Side-chain swaps in a minibinder against EMSY

The target was the ENT domain of human EMSY, the BRCA2-interacting transcriptional repressor.

Target sequence: CKRILRKLELEAYAGVISALRAQGDLTKEKKDLLGELSKVLSISTERHRAEVRRAVNDERLTTIAHNMSGPNSSSEWSIEGRRLV

Starting binder sequence: GYRRARRRLRRRLRRKFNREMRRLRRRALKNLPAAEVDAVLAPARREFRRLMRKLDRIPTDGLGPAADKQFRDKLRNIALQVGDIFVVASSYLQ

Co-folded model of the target and the binder:
């Protein structure tokens, strides 16, 4: 049961990161939302950064973000993914 | 040059990946059946192969300080994503 719940939590966090990435660049509102969600789901800072790096390097998500919000859609996500552990 | 640096990184990352995957598998087998562990590790191995193909596509024909920085940044990004494989796999194996 605990393993199944953890998988659901991790998949949910990854999905939210992907959706927010696809909308465009990282904003303060999105960052605050992710901060609260990571507390509720017990997402480590390392896992958060891994998910951010996955999403910013995902060519499909980048294409969607470019179409939705324009070409400068990766700057703040890249900063977030490079923060020190 | 760039080609030698890329080749050295590829070799280093392969060794690190193999070592860390053995460690993760060994630890996970203490508590999980082999089939469940290998189901988690198979995507990790696919991601590693994808990243190595991406590494091999990084251009090596640039000249000058800006090209040097872009090349180093791309290599660093690959290395970071290889490290992320272990973070992700560990999360599912707990």
């Amino acid at each position: 049961c605990k393993r199944i719940l953890r998988k659901l939590e991790l998949e949910a966090y990854a999905g939210v990161i992907s959706a927010l990435r696809a909308q465009g660049d990282l904003t303060k509102e999105k960052k605050d939302l992710l901060g609260e969600l990571s507390k509720v789901l017990s997402i480590s800072t390392e896992r958060h950064r891994a998910e951010v790096r996955r999403a910013v390097n995902d060519e499909r998500l980048t294409t969607i973000a470019h179409n939705m919000s324009g070409p400068n859609s990766s700057s703040e996500w890249s900063i977030e993914g490079r923060r020190l552990v | 040059g760039y080609r030698r640096a890329r080749r050295r990184l590829r070799r280093r990352l392969r060794r690190k990946f193999n070592r860390e995957m053995r460690r993760l598998r060994r630890r996970a087998l203490k508590n999980l059946p082999a089939a469940e562990v290998d189901a988690v590790l198979a995507p990790a191995r696919r991601e590693f192969r994808r990243l190595m193909r991406k590494l091999d596509r990084i251009p090596t024909d640039g000249l000058g300080p800006a090209a040097d920085k872009q090349f180093r940044d791309k290599l660093r990004n690959i290395a970071l994503q290889v490290g992320d494989i272990f973070v992700v796999a560990s999360s599912y194996l707990q």

Every structure and every change in binding described here was predicted by computation, and none was confirmed by measurement.

The first variant was Val88Met + Ser91Asp, in the binder's third helix. Val88 had rested against target Arg47, while Ser91 had hydrogen-bonded to that arginine and touched target Leu10. The pair was predicted to enhance affinity and became the running best. Met88 reached across target Arg47, Ala50 and Glu51, with a backbone hydrogen bond to Arg47, and Asp91 formed a salt bridge to the same arginine. Either broader packing or charge pairing could have helped.

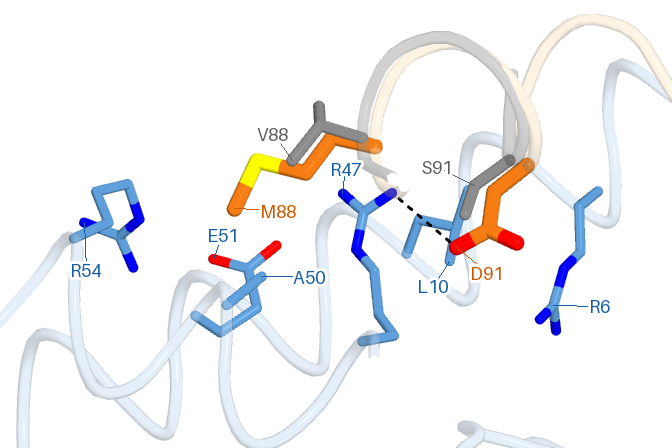
Val88Met + Ser91Asp near target Leu10, Arg47, Ala50 and Glu51, with old side chains in gray, new ones in orange and target residues in blue. Each close-up shows one of several predicted models, with close polar atoms joined by dashes; a bond that most other predictions lack is treated as absent in the text.

Next came Leu32Phe + Pro43Lys. Leu32, in a binder loop, had leaned on target Arg3, and Pro43, in the second helix, had no lasting contact. These swaps were expected to leave the complex about as stable, so the running best stood. Phe32 met the same arginine and Lys43 found no partner, apparently adding little. Elsewhere, binder Arg76 came near the like charge of target Arg82.

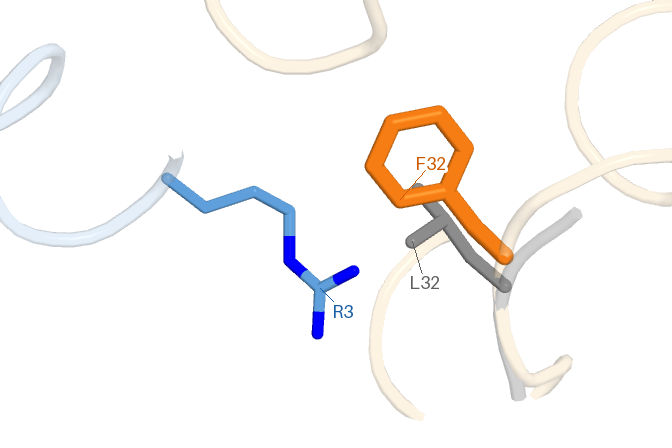
Leu32Phe beside target Arg3.

Leu32Phe + Gln70Arg repeated the swap beside target Arg3 and changed a third-helix glutamine that had no steady partner. In predicted binding, this variant was on par with the running best and was not kept. The ring only grazed Arg3, Arg70 stayed unengaged, and binder Glu36 gained a backbone hydrogen bond to Arg3. Phenylalanine seemed to offer nothing over leucine.

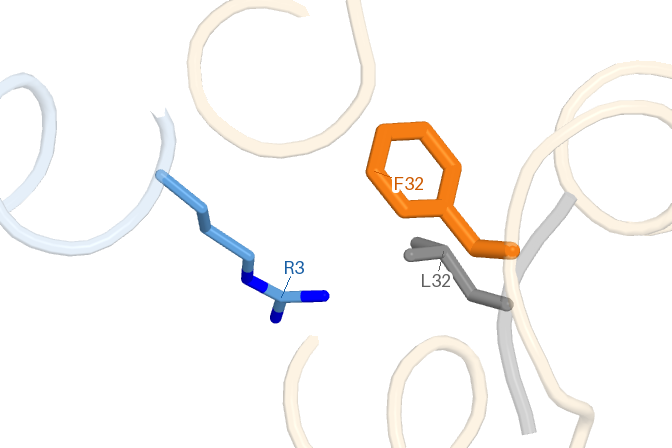
Leu32Phe with target Arg3.

Asp84Ile + Tyr92Glu altered the third helix. Asp84 had touched target Ala50 and made a salt bridge with target Arg53, while Tyr92 had lain against target Lys7 and Leu10. The modelled binder now bound far less readily, and the pair was dropped. It could not be placed reliably on the target. Losing the salt bridge was a plausible cause, though this variant alone could not separate the swaps.

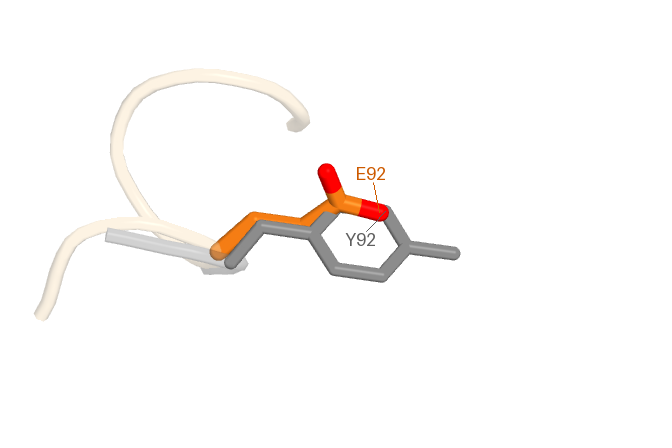
Tyr92Glu, with the old binder laid onto the new pose and no target residue near enough to draw.

Tyr92Glu was then evaluated alone, again removing the ring from target Lys7 and Leu10. The computed call was favorable, and it joined the running best. Glu92 only brushed target Leu10 and Arg47, so direct contacts did not explain the gain. A negative charge probably suited this surface of lysine and arginine. The result also pointed to Asp84Ile as the trouble in the previous variant.

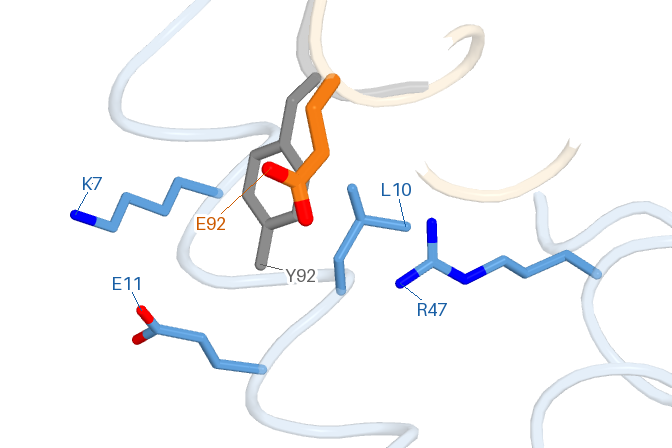
Tyr92Glu among target Lys7, Leu10, Glu11 and Arg47.

Asp91Ser + Glu92Tyr restored two starting residues. Asp91 had paired with target Arg47 and touched target Leu10, and Glu92 had grazed both. Under these swaps, predicted affinity moved sharply downward, so the acids stayed. Ser91 hydrogen-bonded to Arg47, Tyr92 returned to target Lys7 and Leu10, and contacts shifted elsewhere, with binder Leu80 leaving target Arg53. Neutral contacts apparently could not replace negative charge here.

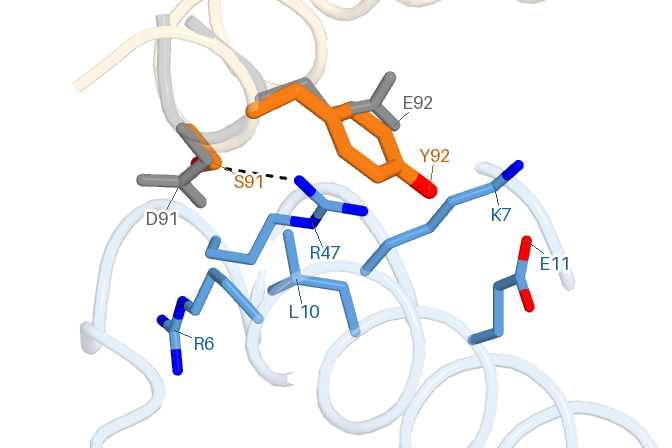
Asp91Ser + Glu92Tyr near target Lys7, Leu10 and Arg47.

Leu32Trp + Gln81His changed the loop leucine on target Arg3 and a third-helix glutamine that lay against target Asn57. The prediction marked the pair as affinity-reducing, and it was set aside. Trp32 still touched Arg3. His81 hydrogen-bonded to Asn57, but binder Asn77 lost its own bond to that residue. That may have been a poor exchange, although the bulky tryptophan could also have contributed.

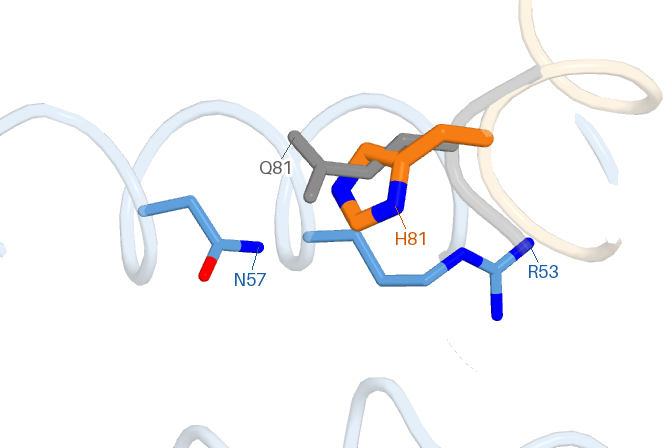
Gln81His beside target Arg53 and Asn57.

Asn77Ser + Asp84Ile replaced the asparagine bonded to target Asn57 and the aspartate bridged to target Arg53. The pair was expected to weaken the complex greatly and was discarded. No trustworthy arrangement of the two proteins emerged. Suspicion again fell on isoleucine, which cannot pair with arginine's charge, though the shorter serine might have added to the loss.

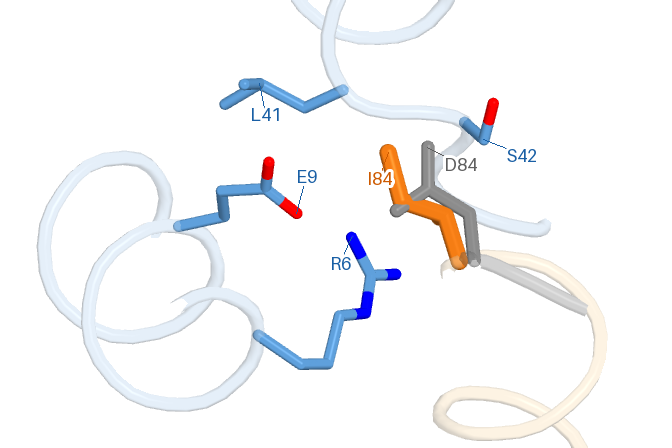
Asp84Ile, with the old binder laid onto the new pose, near target Arg6, Glu9, Leu41 and Ser42.

Met88Arg put a positive charge where methionine had spanned target Arg47, Ala50 and Glu51. For binding, this presumably left the design level with the running best, which kept its methionine. Arg88 touched only Arg47, while binder Arg76 gained hydrogen bonds to the backbone of target Arg82, Arg83 and Val85. Gains and losses may have cancelled, or position 88 may simply have been tolerant.

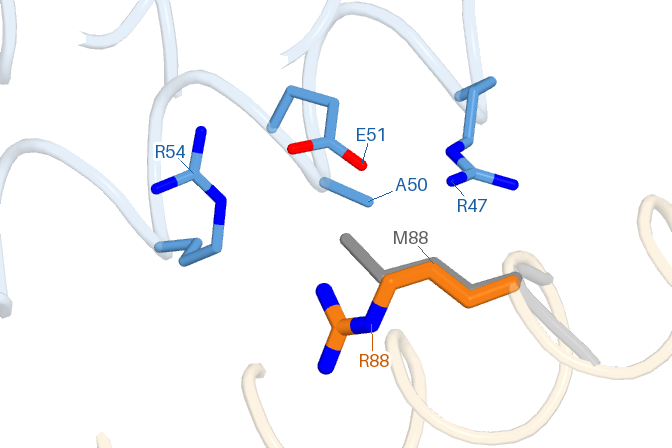
Met88Arg among target Arg47, Ala50, Glu51 and Arg54.

Leu80Gln + Met88Asp changed that same methionine and a third-helix leucine that had rested on target Arg53. This binder was predicted to bind much less readily and went no further. Its position was too uncertain for contacts to be read. Both swaps removed hydrophobic surface, and Asp88 might have been repelled by target Glu51, but neither could be singled out.

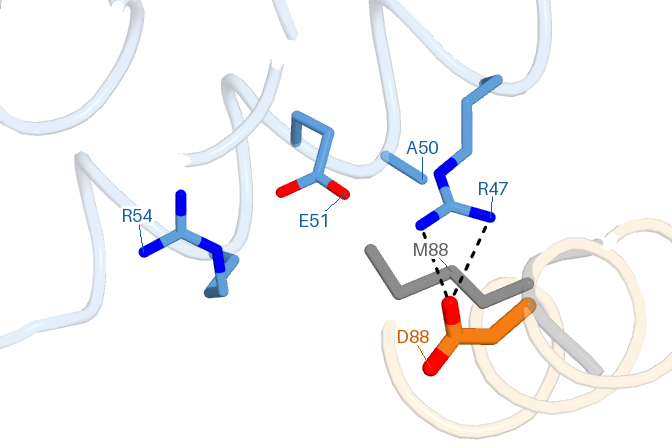
Met88Asp with target Arg47, Ala50, Glu51 and Arg54.

Met88Val + Asp91Thr replaced the methionine lying along target Arg47 and the aspartate paired with its charge. On evaluation, the computed call was strongly unfavorable, and the running best held. The model settled on no dependable complex. Threonine could not have preserved the salt bridge, and both new residues branch near the backbone, which tends to suit helices poorly.

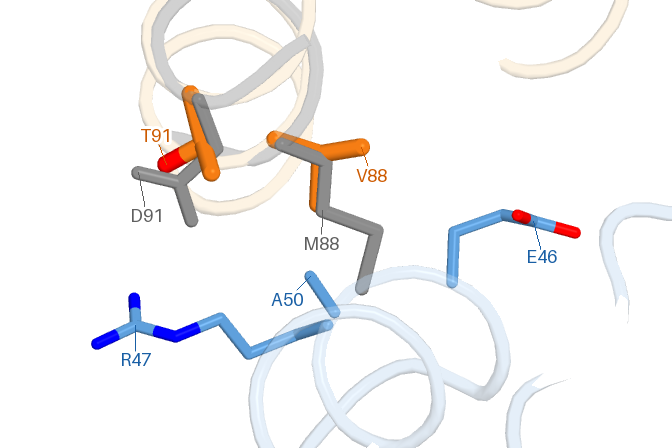
Met88Val + Asp91Thr, with the old binder laid onto the new pose, near target Glu46, Arg47 and Ala50.

Lys54Ser shortened a residue in the binder's second helix that had only skimmed target Asn57. Under this swap, predicted affinity hardly moved, and the lysine stayed. Ser54 made no lasting contact, suggesting that the original touch had been worth little.

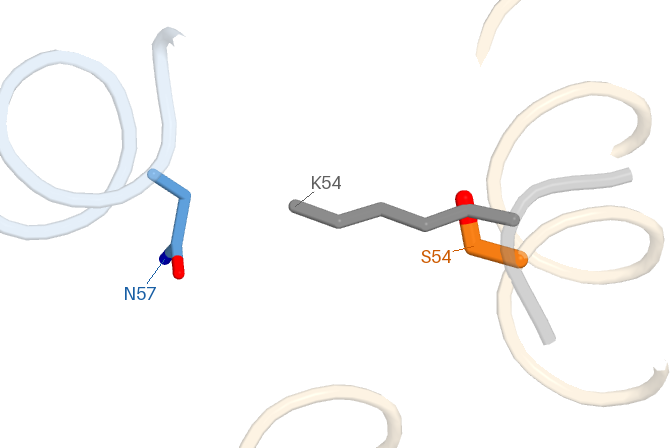
Lys54Ser beside target Asn57.

Asn77Leu + Asp84Leu put leucines in place of the polar partners of target Asn57 and Arg53. The pair was predicted to reduce affinity severely and was rejected. No convincing binding geometry remained. Leucine roughly resembles both old residues in shape, but its side chain offers neither hydrogen bonds nor charge, so shape alone seemed insufficient.

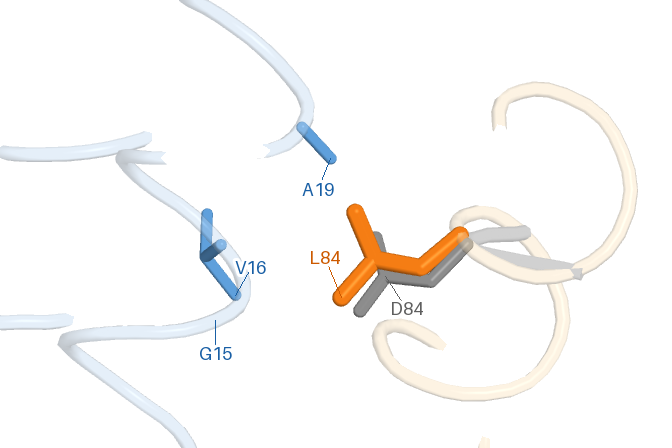
Asp84Leu, with the old binder laid onto the new pose, near target Gly15, Val16 and Ala19.

Glu36Tyr + Glu92Tyr exchanged two acids for rings. Glu36, in the second helix, had formed a salt bridge with target Arg3, and Glu92 had lightly touched target Leu10 and Arg47. The swaps were expected to weaken the complex and were not carried forward. Tyr36 lay against Arg3, and Tyr92 against target Lys7 and Leu10. Packing again seemed a poor substitute for charge, although the share owed to position 36 was unclear.

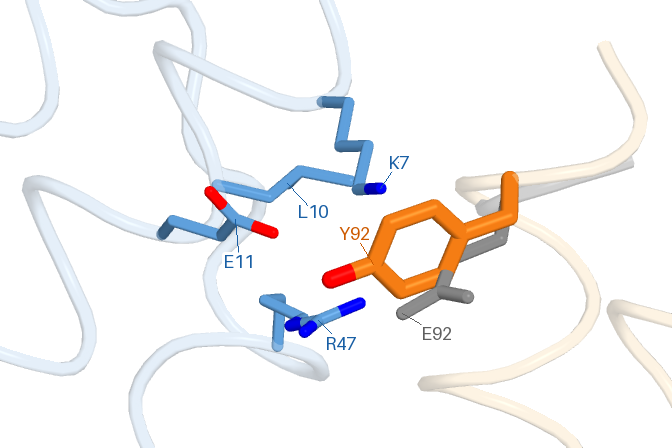
Glu92Tyr among target Lys7, Leu10, Glu11 and Arg47.

Asp84Met changed only the aspartate that touched target Ala50 and paired with target Arg53. In predicted binding, it was far inferior to the running best, and aspartate was retained. The binder had no reliable placement. This time position 84 was isolated, and the result agreed with the isoleucine and leucine variants: the salt bridge probably anchored the helix in a way that hydrophobic side chains could not.

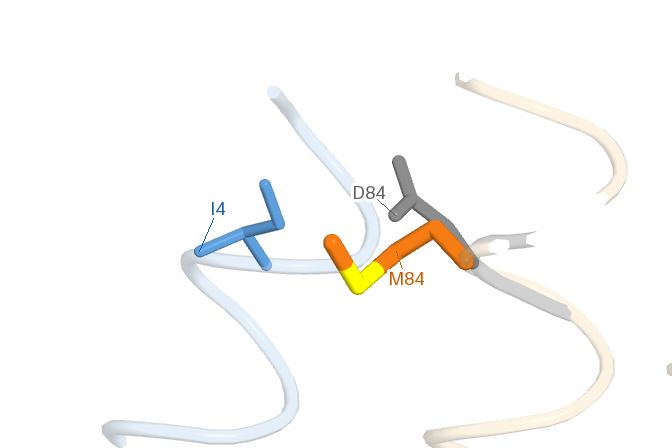
Asp84Met, with the old binder laid onto the new pose, near target Ile4.

Met88Val, by itself, shortened the side chain covering target Arg47, Ala50 and Glu51. The modelled binder bound about as before, and the running best was unchanged. Val88 touched just Arg47, and binder Glu92 gained a salt bridge to that arginine. Methionine's extra reach therefore looked dispensable, which suggested that position 91 had driven both the first variant's gain and the loss under Met88Val + Asp91Thr.

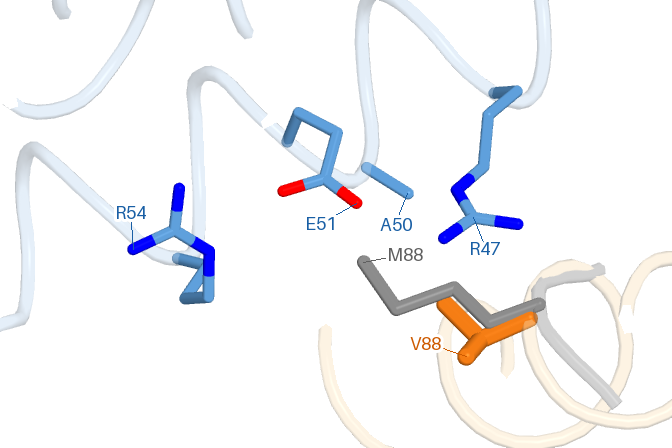
Met88Val near target Arg47, Ala50, Glu51 and Arg54.

Asp91Ser was also evaluated alone, removing the acid that had paired with target Arg47 beside target Leu10. The predicted effect was heavily unfavorable, so Asp91 remained. No credible docked arrangement was found, supporting the idea that this salt bridge was another anchor. Serine had allowed a defined complex when binder position 92 was tyrosine, perhaps because the ring helped to seat that end of the helix.

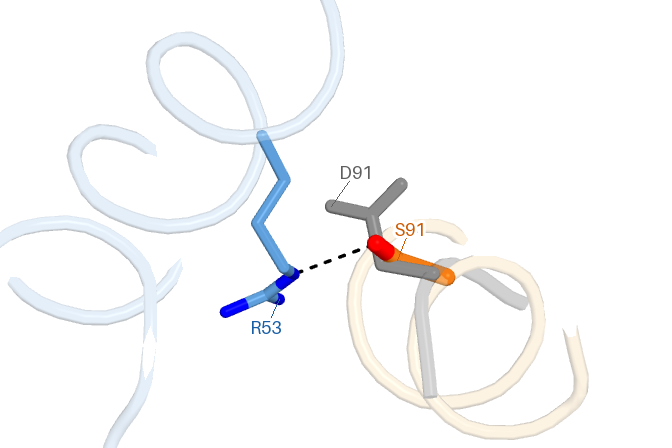
Asp91Ser, with the old binder laid onto the new pose, near target Arg53.

Met88Arg + Glu92Tyr replaced the methionine across target Arg47, Ala50 and Glu51 and the glutamate at the edge of target Leu10 and Arg47. Under this pair, computed affinity fell steeply, and neither swap was kept. Arg88 rested on Arg47, and Tyr92 on target Lys7 and Leu10. The contacts did not explain so large a fall. Possibly an added positive charge was tolerable only while Glu92 was nearby to offset it.

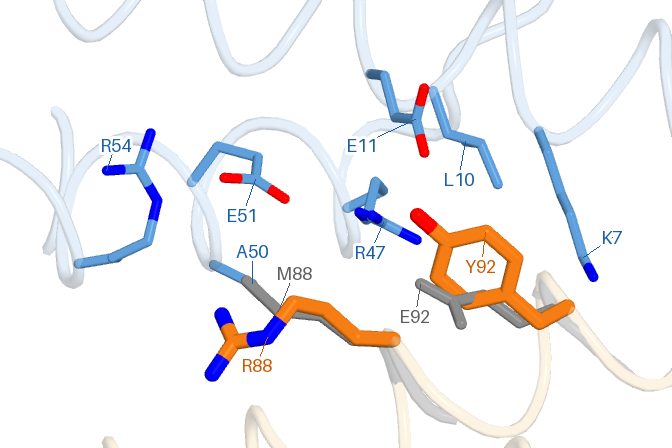
Met88Arg + Glu92Tyr with target Lys7, Leu10, Arg47, Ala50 and Glu51.

Leu80Tyr + Val87Tyr enlarged two third-helix residues. Leu80 had leaned on target Arg53, and Val87 on target Glu46 and Arg47. The prediction classed the pair as affinity-enhancing, and it became the running best. Tyr80 lay against target Arg83 and made a backbone hydrogen bond with it. Tyr87 covered target Glu46, Arg47 and Ala50 and hydrogen-bonded to target Ser44 and the backbone of Arg47. Binder Asp84 also gained a salt bridge to Arg83. Tyrosine's broad ring and polar tip probably extended the interface while sparing the acids, but neither swap could take the credit alone.

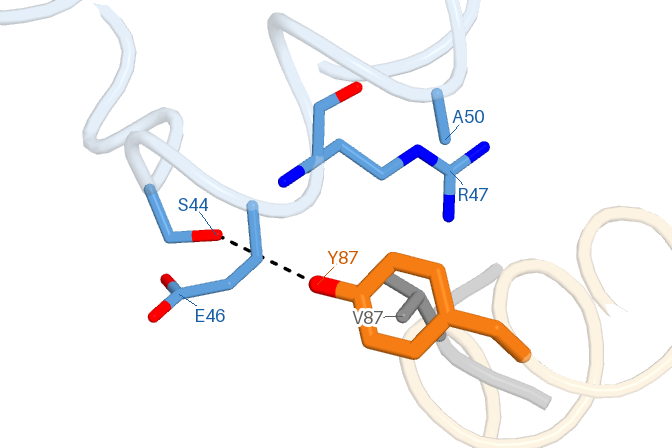
Val87Tyr among target Ser44, Glu46, Arg47 and Ala50.

That variant was the best overall, carrying Leu80Tyr + Val87Tyr + Val88Met + Ser91Asp + Tyr92Glu. It was predicted to bind far better than the starting design, with moderate confidence in the modelled interface.

Final binder sequence: GYRRARRRLRRRLRRKFNREMRRLRRRALKNLPAAEVDAVLAPARREFRRLMRKLDRIPTDGLGPAADKQFRDKLRNIAYQVGDIFYMASDELQ

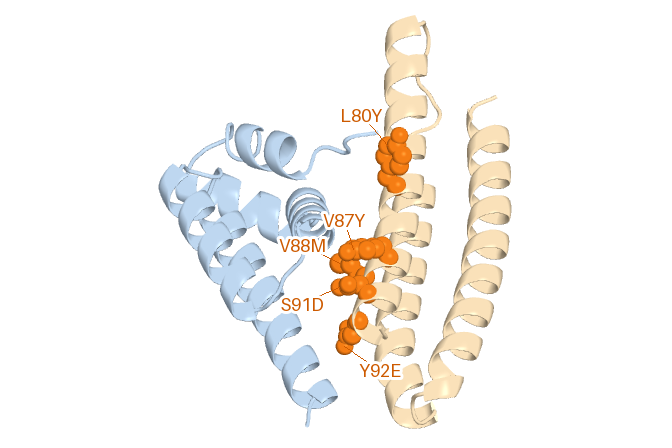
The whole final complex, with the target in pale blue, the binder in pale orange and side chains that differ from the start as orange spheres.

What the predictions favored against EMSY was a helix presenting acids to the target's arginines. Binder Asp84, paired with target Arg53 and Arg83, and binder Asp91, paired with target Arg47, had the clearest support. Glutamate was preferred to tyrosine at binder position 92 despite touching less. Around those acids, tyrosines at binder positions 80 and 87 were favored as a pair, while position 88 accepted methionine, valine or arginine as long as the neighboring acids remained. Binder Glu36 on target Arg3, and binder Asn77 and Gln81 on target Asn57, seemed worth keeping, although none was changed alone.

Larger rings at binder position 32 and the swaps at 43, 54 and 70 brought no predicted benefit. The predictions argued against a hydrophobic residue at 84, a small neutral residue at 91, glutamine at 80 combined with aspartate at 88, and arginine at 88 combined with tyrosine at 92. Above all, they favored keeping the acids and adding packing around them.